# Designing an antibody against urease subunit beta

How does an antibody grip a surface made largely of loops? This site on urease subunit beta from Haloquadratum walsbyi is rich in glycine and exposed backbone, with scattered aromatic and charged side chains. A binder must compensate for the water it strips from those polar groups.

Target sequence: MSNITPGELIPADKPVEINADRETTSVTVENTGDRPSQVGSHFHFFETNPALSFDRKSAYGMRLDIPAGTAIRFEPGCEKDVDLVAIGGDRIVKGMGGLVNGELDADETREQAFERARNADYMEEQ

Starting antibody Fv: VH: QVQLVQSGAEVKKPGSSVKVSCKASGYTITYDTIHWVRQAPGQGLEWMGEIVPRTGYTDYNQRFKGRVTITADESTSTAYMELSSLRSEDTAVYYCARQEQDELPPFDIWGQGTLVTVSS VL: DIVMTQTPLSLSVTPGQPASISCRSSQSLVDDDGFTFLHWYLQKPGQSPQLLIYEVSNRFSGVPDRFSGSGSGTDFTLKISRVEAEDVGVYYCMQDREGPITFGQGTKLEIK

All structures and binding effects here are model predictions, not experimental findings. Numbering is sequential along each chain. Antibody residues carry VH or VL, and unprefixed residues belong to the target. Each trial is compared with the working design, the best so far.

## The CDR-H3 loop

What happens when VH Q101F trades an amide for an aromatic ring?

Result: Predicted binding is about the same, so glutamine stays. Glutamine rests on F43 and hydrogen-bonds to Y122 and the E47 backbone. Phenylalanine instead lies against T48, N49, P50 and Y122, perhaps offsetting the lost bonds with packing.

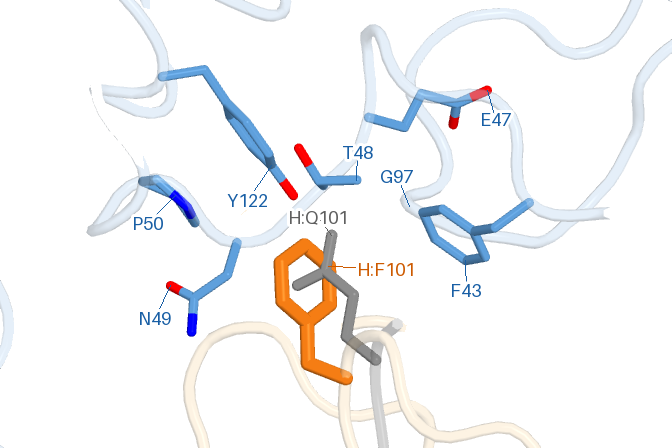
VH Q101F near F43, E47 and Y122, with the old side chain gray, the new one orange and target residues blue. These views use one predicted model apiece and draw its polar contacts as dashes; only those that persist from model to model count as bonds in the text.

Does lengthening an acid with VH D102E matter?

Result: Predicted binding hardly changes, and aspartate stays. Both acids contact V39 and T48 and bond to the G40 and N49 backbones. Glutamate exchanges a hydrogen bond to S37 for another to N49, apparently an even trade.

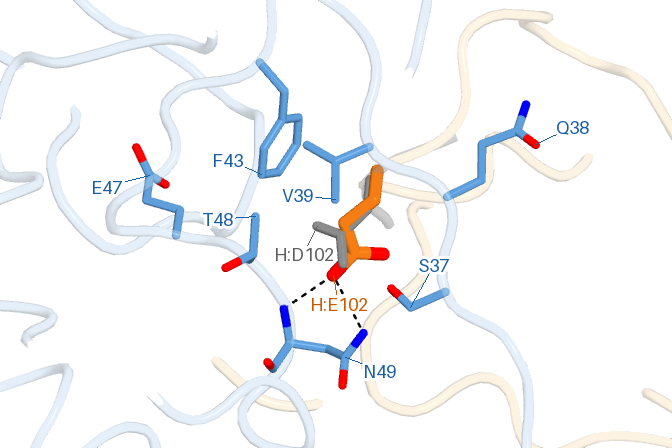
VH D102E beside target S37, V39 and N49.

## Aromatic residues of CDR-L1 and CDR-H1

What if VL F35D puts an acid in place of a ring?

Result: The variant is predicted to bind slightly more tightly and becomes the working design. Phenylalanine leans on H42 and G69. Aspartate touches H42 and A68 and hydrogen-bonds to S41 and the G69 backbone, suggesting that this patch suits a polar partner. Nearby, VL D33 loses its salt bridge to R63.

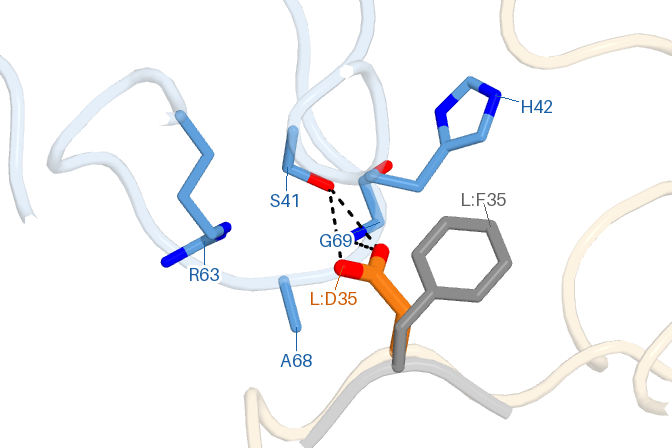
VL F35D beside target S41, H42, A68 and G69.

How does VH Y31L, from aromatic to aliphatic, fare?

Result: It is predicted to bind slightly more weakly, so tyrosine stays. Leucine keeps the P50 contact but meets N49 instead of Y122, and VH R54 loses its salt bridge to D121. The larger ring may span this patch better.

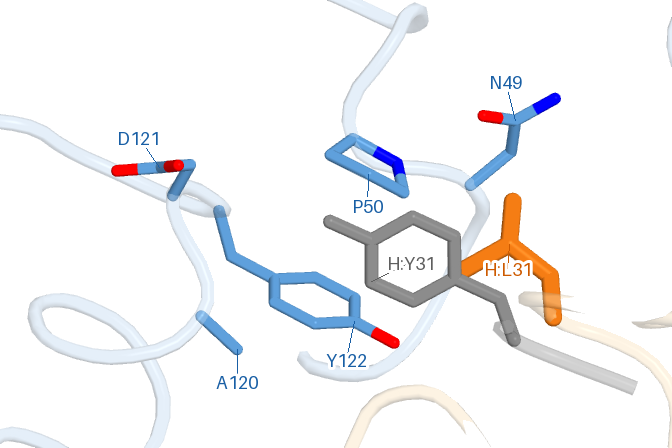
VH Y31L near target N49, P50 and Y122.

## CDR-H3 and the surrounding loops

What does VH L104P do by constraining the backbone?

Result: The antibody is predicted to bind more weakly, and leucine stays. Leucine covers G40, H42, G69 and T70, whereas proline only grazes the target. VH Q101 also loses its bonds to E47 and Y122, suggesting a disturbance along the loop.

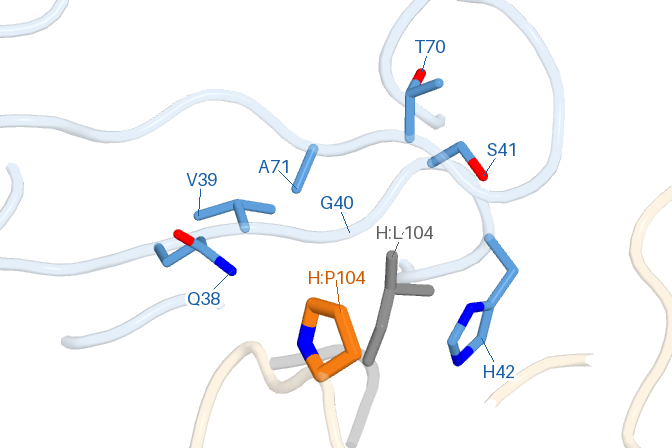
VH L104P near target G40, H42 and T70.

What follows when VH D102Y introduces a large ring?

Result: Weaker binding is predicted, so aspartate remains. Tyrosine lies against S37, Q38 and N49, and its backbone bonds to V39 instead of G40. With VH L104 also leaving H42 and G69, the bulk seems to displace the loop.

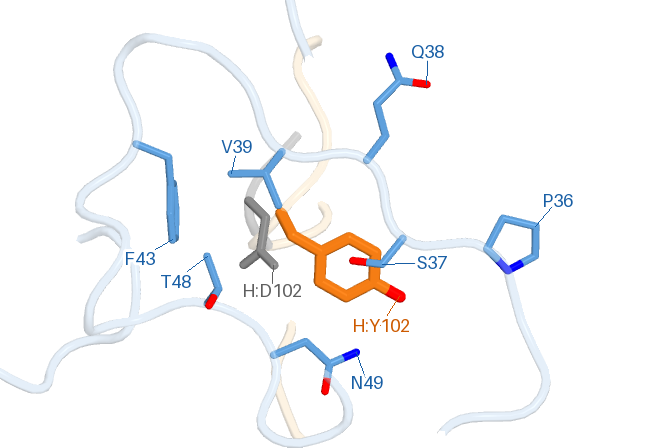
VH D102Y among target S37, Q38, V39 and N49.

How do VH T55L, VH L104A and VL D32K act together?

Result: The combination is predicted to bind far more weakly and is dropped. Leucine loses threonine's bond to the G97 backbone, alanine scarcely reaches G40 and H42, and lysine still touches G89 but lacks the bonds to it and R22. No single replacement can be blamed.

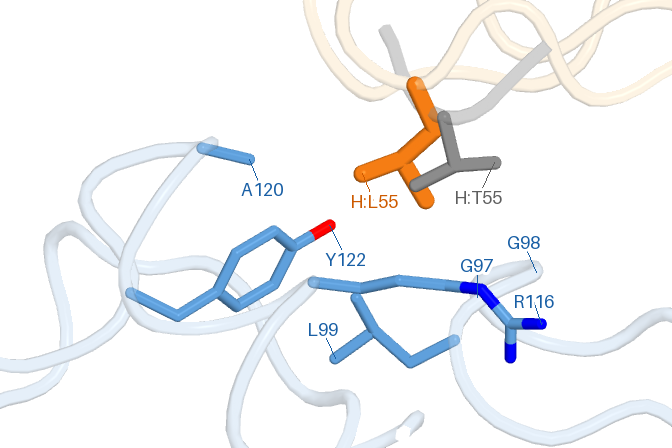
VH T55L beside target G97, G98 and L99.

What if VH Q101G removes a side chain altogether?

Result: This variant is predicted to bind more weakly, so glutamine stays. Glycine only brushes F43 and loses the E47 and Y122 bonds. Since phenylalanine is tolerated, filling this space may matter more than those particular bonds.

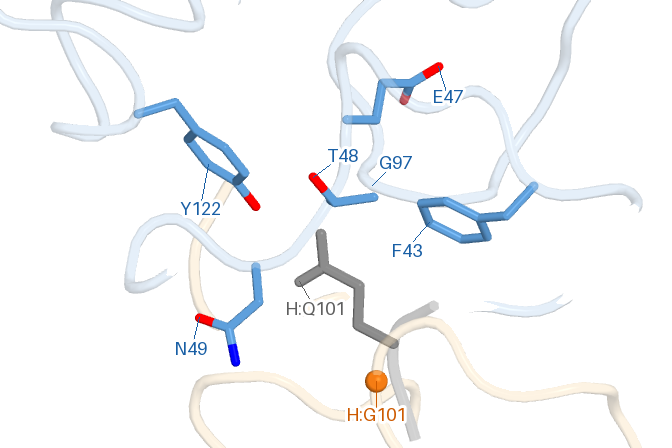
VH Q101G near target F43, E47 and Y122.

How does the site respond to a charge reversal, VH E103R?

Result: Predicted binding weakens, and glutamate stays. Both residues contact Q38. Arginine adds a backbone bond there but approaches the positive R73, while VH D102 loses its G40 bond. Repulsion plausibly contributes.

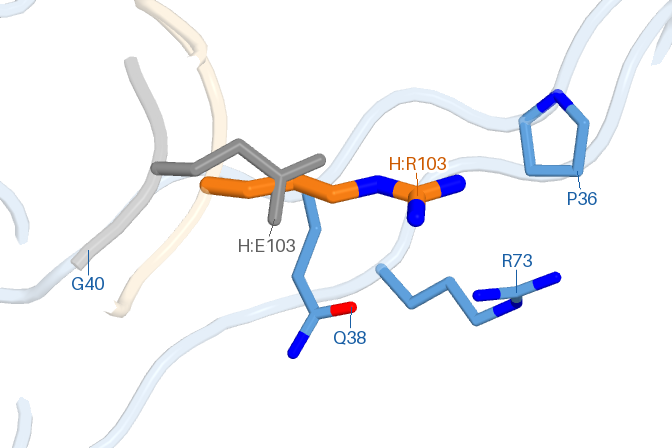
VH E103R near target Q38 and R73.

What comes of combining VH R54V, VH D102E and VL D35F?

Result: The trio is predicted to bind more weakly and is set aside. Valine touches Y122 but forfeits arginine's D121 salt bridge and A120 backbone bond. Phenylalanine gives up the S41 and G69 bonds, while glutamate adds one to N49. The polar losses may outweigh that gain.

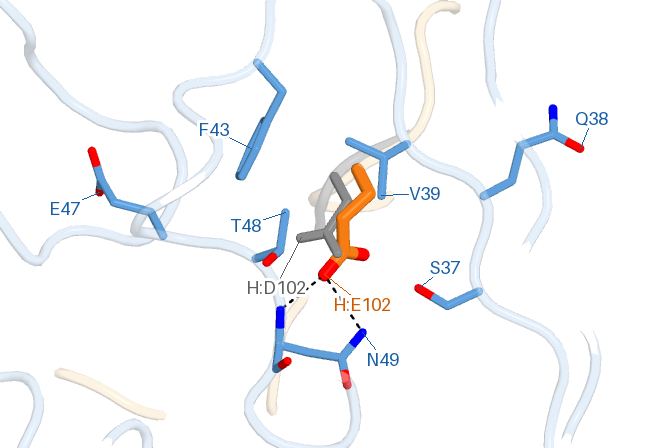
VH D102E among target V39, F43, T48 and N49.

Does a larger, nonpolar side chain from VH T33L make a difference?

Result: Predicted binding is much the same, so threonine stays. Leucine settles against M96, which threonine hardly reaches, but VH R54 and VH T55 lose bonds to the target backbone, possibly cancelling the benefit.

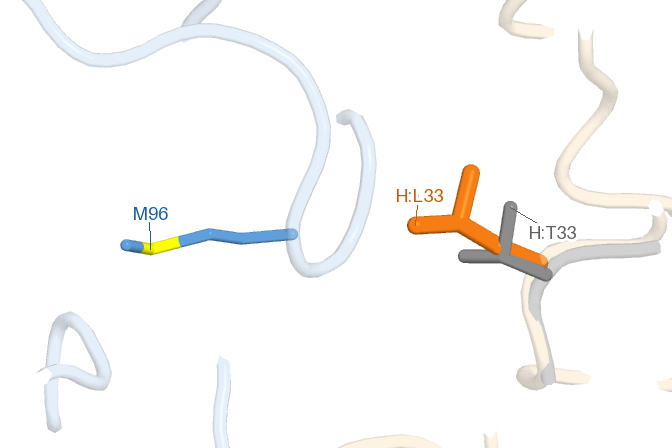
VH T33L beside target M96.

What does VH D102E do alone, now that VL D35 is present?

Result: It is predicted to bind slightly more tightly and joins the working design. Glutamate keeps the V39, F43 and G40 contacts and bonds to the S37 and N49 side chains in place of the N49 backbone. Its earlier neutral outcome suggests a small effect that depends on context.

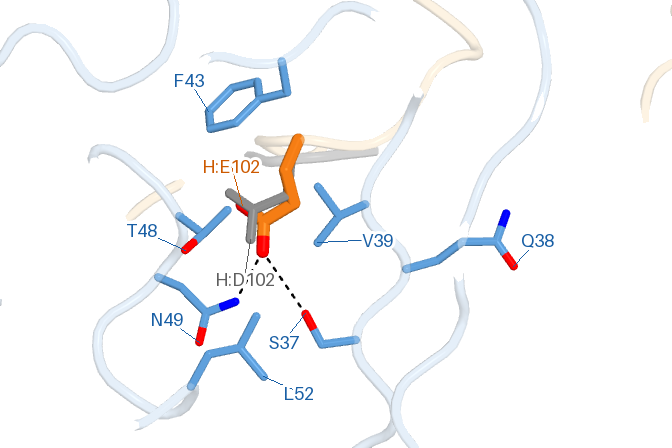
VH D102E among target S37, V39, F43 and N49.

How does VH L104P behave alongside VH E102?

Result: The variant is predicted to bind far more weakly, so leucine remains. Proline touches G40 and A71 but gives up H42, G69 and T70. VL D32 and VL D33 lose their links to G89 and R22, so the disruption may extend across both chains.

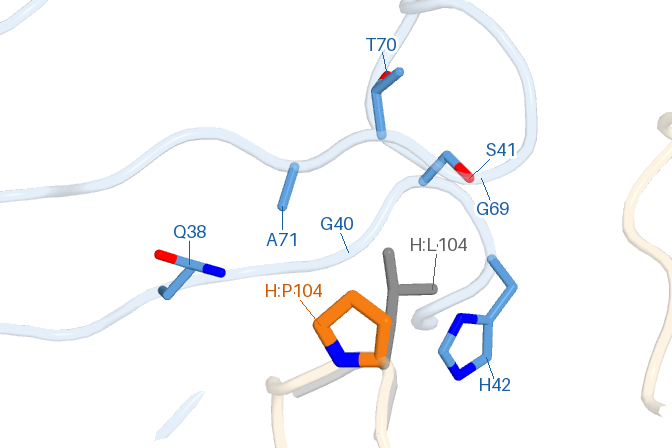
VH L104P near target G40, H42, G69 and A71.

What if VH L104P comes with VL D35G and VL E98G?

Result: Together they are predicted to bind more weakly, and none is kept. The antibody shifts on the target, proline makes only glancing contact, and VL G35 lacks aspartate's S41 and G69 bonds. VL position 98 has no stable contact either way.

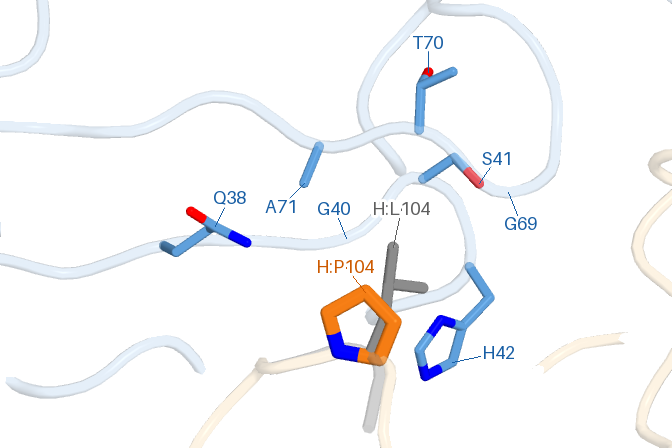
VH L104P near target Q38, G40, H42 and A71.

## CDR-L3 and CDR-H1

Does removing a charge with VL E98L matter?

Result: Predicted binding is essentially unchanged, and glutamate stays. Neither side chain engages the target steadily, which probably explains the indifference.

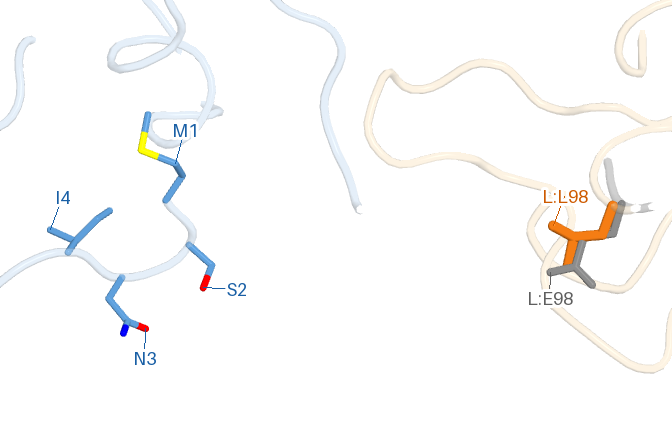
VL E98L with target M1, S2, N3 and I4.

What happens when VH Y27D adds a negative charge?

Result: Predicted affinity stays about level, so tyrosine remains. Aspartate forms a salt bridge with R35, which tyrosine only skims. The contacts do not explain why this brings no gain.

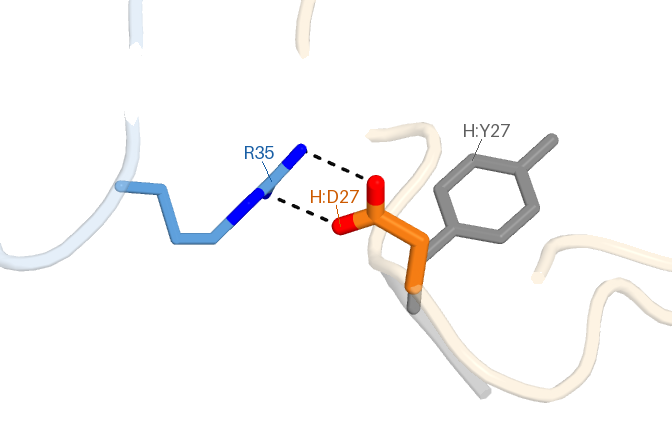
VH Y27D beside target R35.

## The VH loops and the strand from S37 to G40

How do VH I29L, VH E102N and VH L104P fare as a set?

Result: The set is predicted to bind more tightly, and all three enter the working design. Asparagine keeps the S37 and G40 bonds and swaps the N49 side-chain bond for bonds to the Q38 and N49 backbones. Proline leaves leucine's patch for Q38, whose backbone also bonds to VH E103. VH position 29 makes no lasting contact before or after. This trial alone cannot divide the credit.

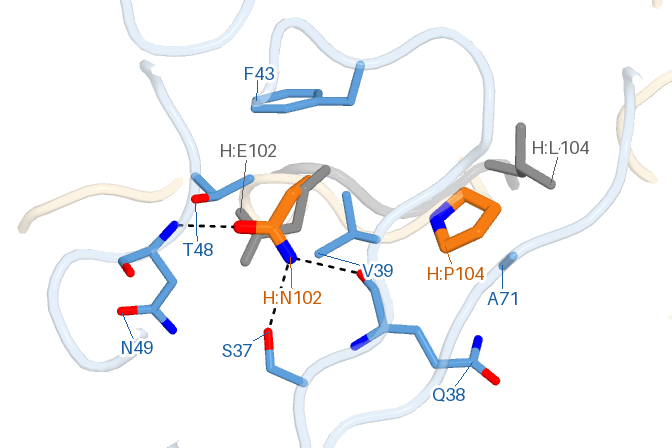
VH E102N and VH L104P near target S37, Q38, V39 and N49.

What does VH N102E do in this setting?

Result: The variant is predicted to bind far more weakly, so asparagine stays. Glutamate holds N49 but loses the S37, Q38 and G40 bonds. This isolates asparagine's importance in the proline-containing loop, where its short amide, able both to donate and accept hydrogen bonds, probably fits the strand better.

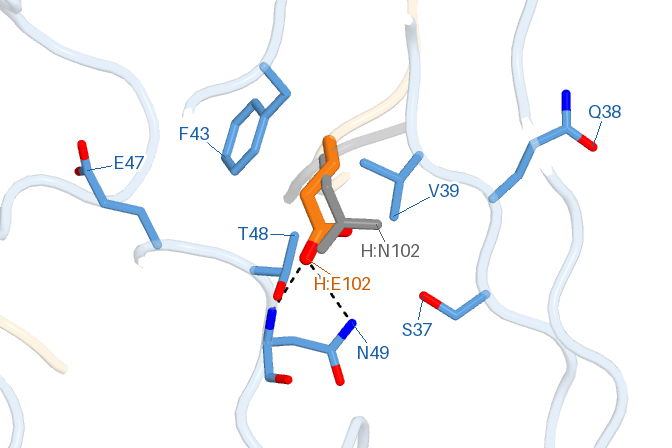
VH N102E among target S37, Q38, T48 and N49.

## The whole interface

The best design carries VH I29L, VH D102N, VH L104P and VL F35D. It is predicted to bind far more tightly than the starting antibody, with a confidently modelled interface.

Final sequence: VH: QVQLVQSGAEVKKPGSSVKVSCKASGYTLTYDTIHWVRQAPGQGLEWMGEIVPRTGYTDYNQRFKGRVTITADESTSTAYMELSSLRSEDTAVYYCARQEQNEPPPFDIWGQGTLVTVSS VL: DIVMTQTPLSLSVTPGQPASISCRSSQSLVDDDGDTFLHWYLQKPGQSPQLLIYEVSNRFSGVPDRFSGSGSGTDFTLKISRVEAEDVGVYYCMQDREGPITFGQGTKLEIK

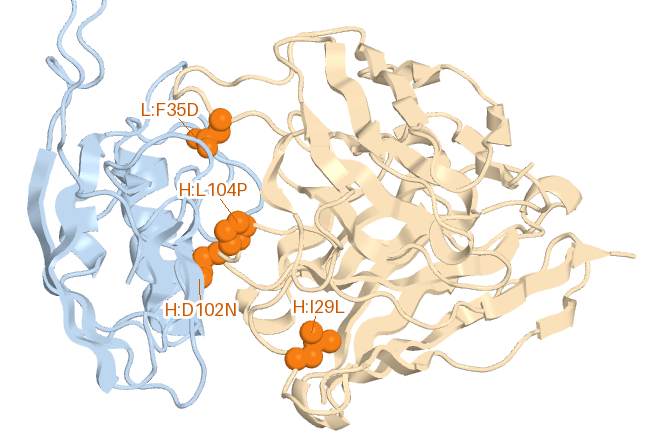
The final complex, with the target pale blue, the antibody pale orange and side chains that differ from the start as orange spheres.

What does this target want? The predictions favor compact polar residues that meet its backbone: asparagine at VH 102 against the S37 to G40 strand and, more modestly, aspartate at VL 35 beside S41 and G69. At VH 104, they favor leucine when VH 102 is acidic, and proline only in the combination containing VH N102.

Around this center, the favored design keeps a substantial side chain at VH 101, an aromatic VH Y31 against P50 and Y122, and VH Y57 along G95 and G98. Charges are complementary, with VH R54 facing D121 and VL D33 facing R22 and R63.

The predictions argue against glycine at VH 101, a bulky ring at VH 102, arginine at VH 103, and pairing VH E102 with VH P104. Above all, they favor judging neighboring CDR-H3 replacements together.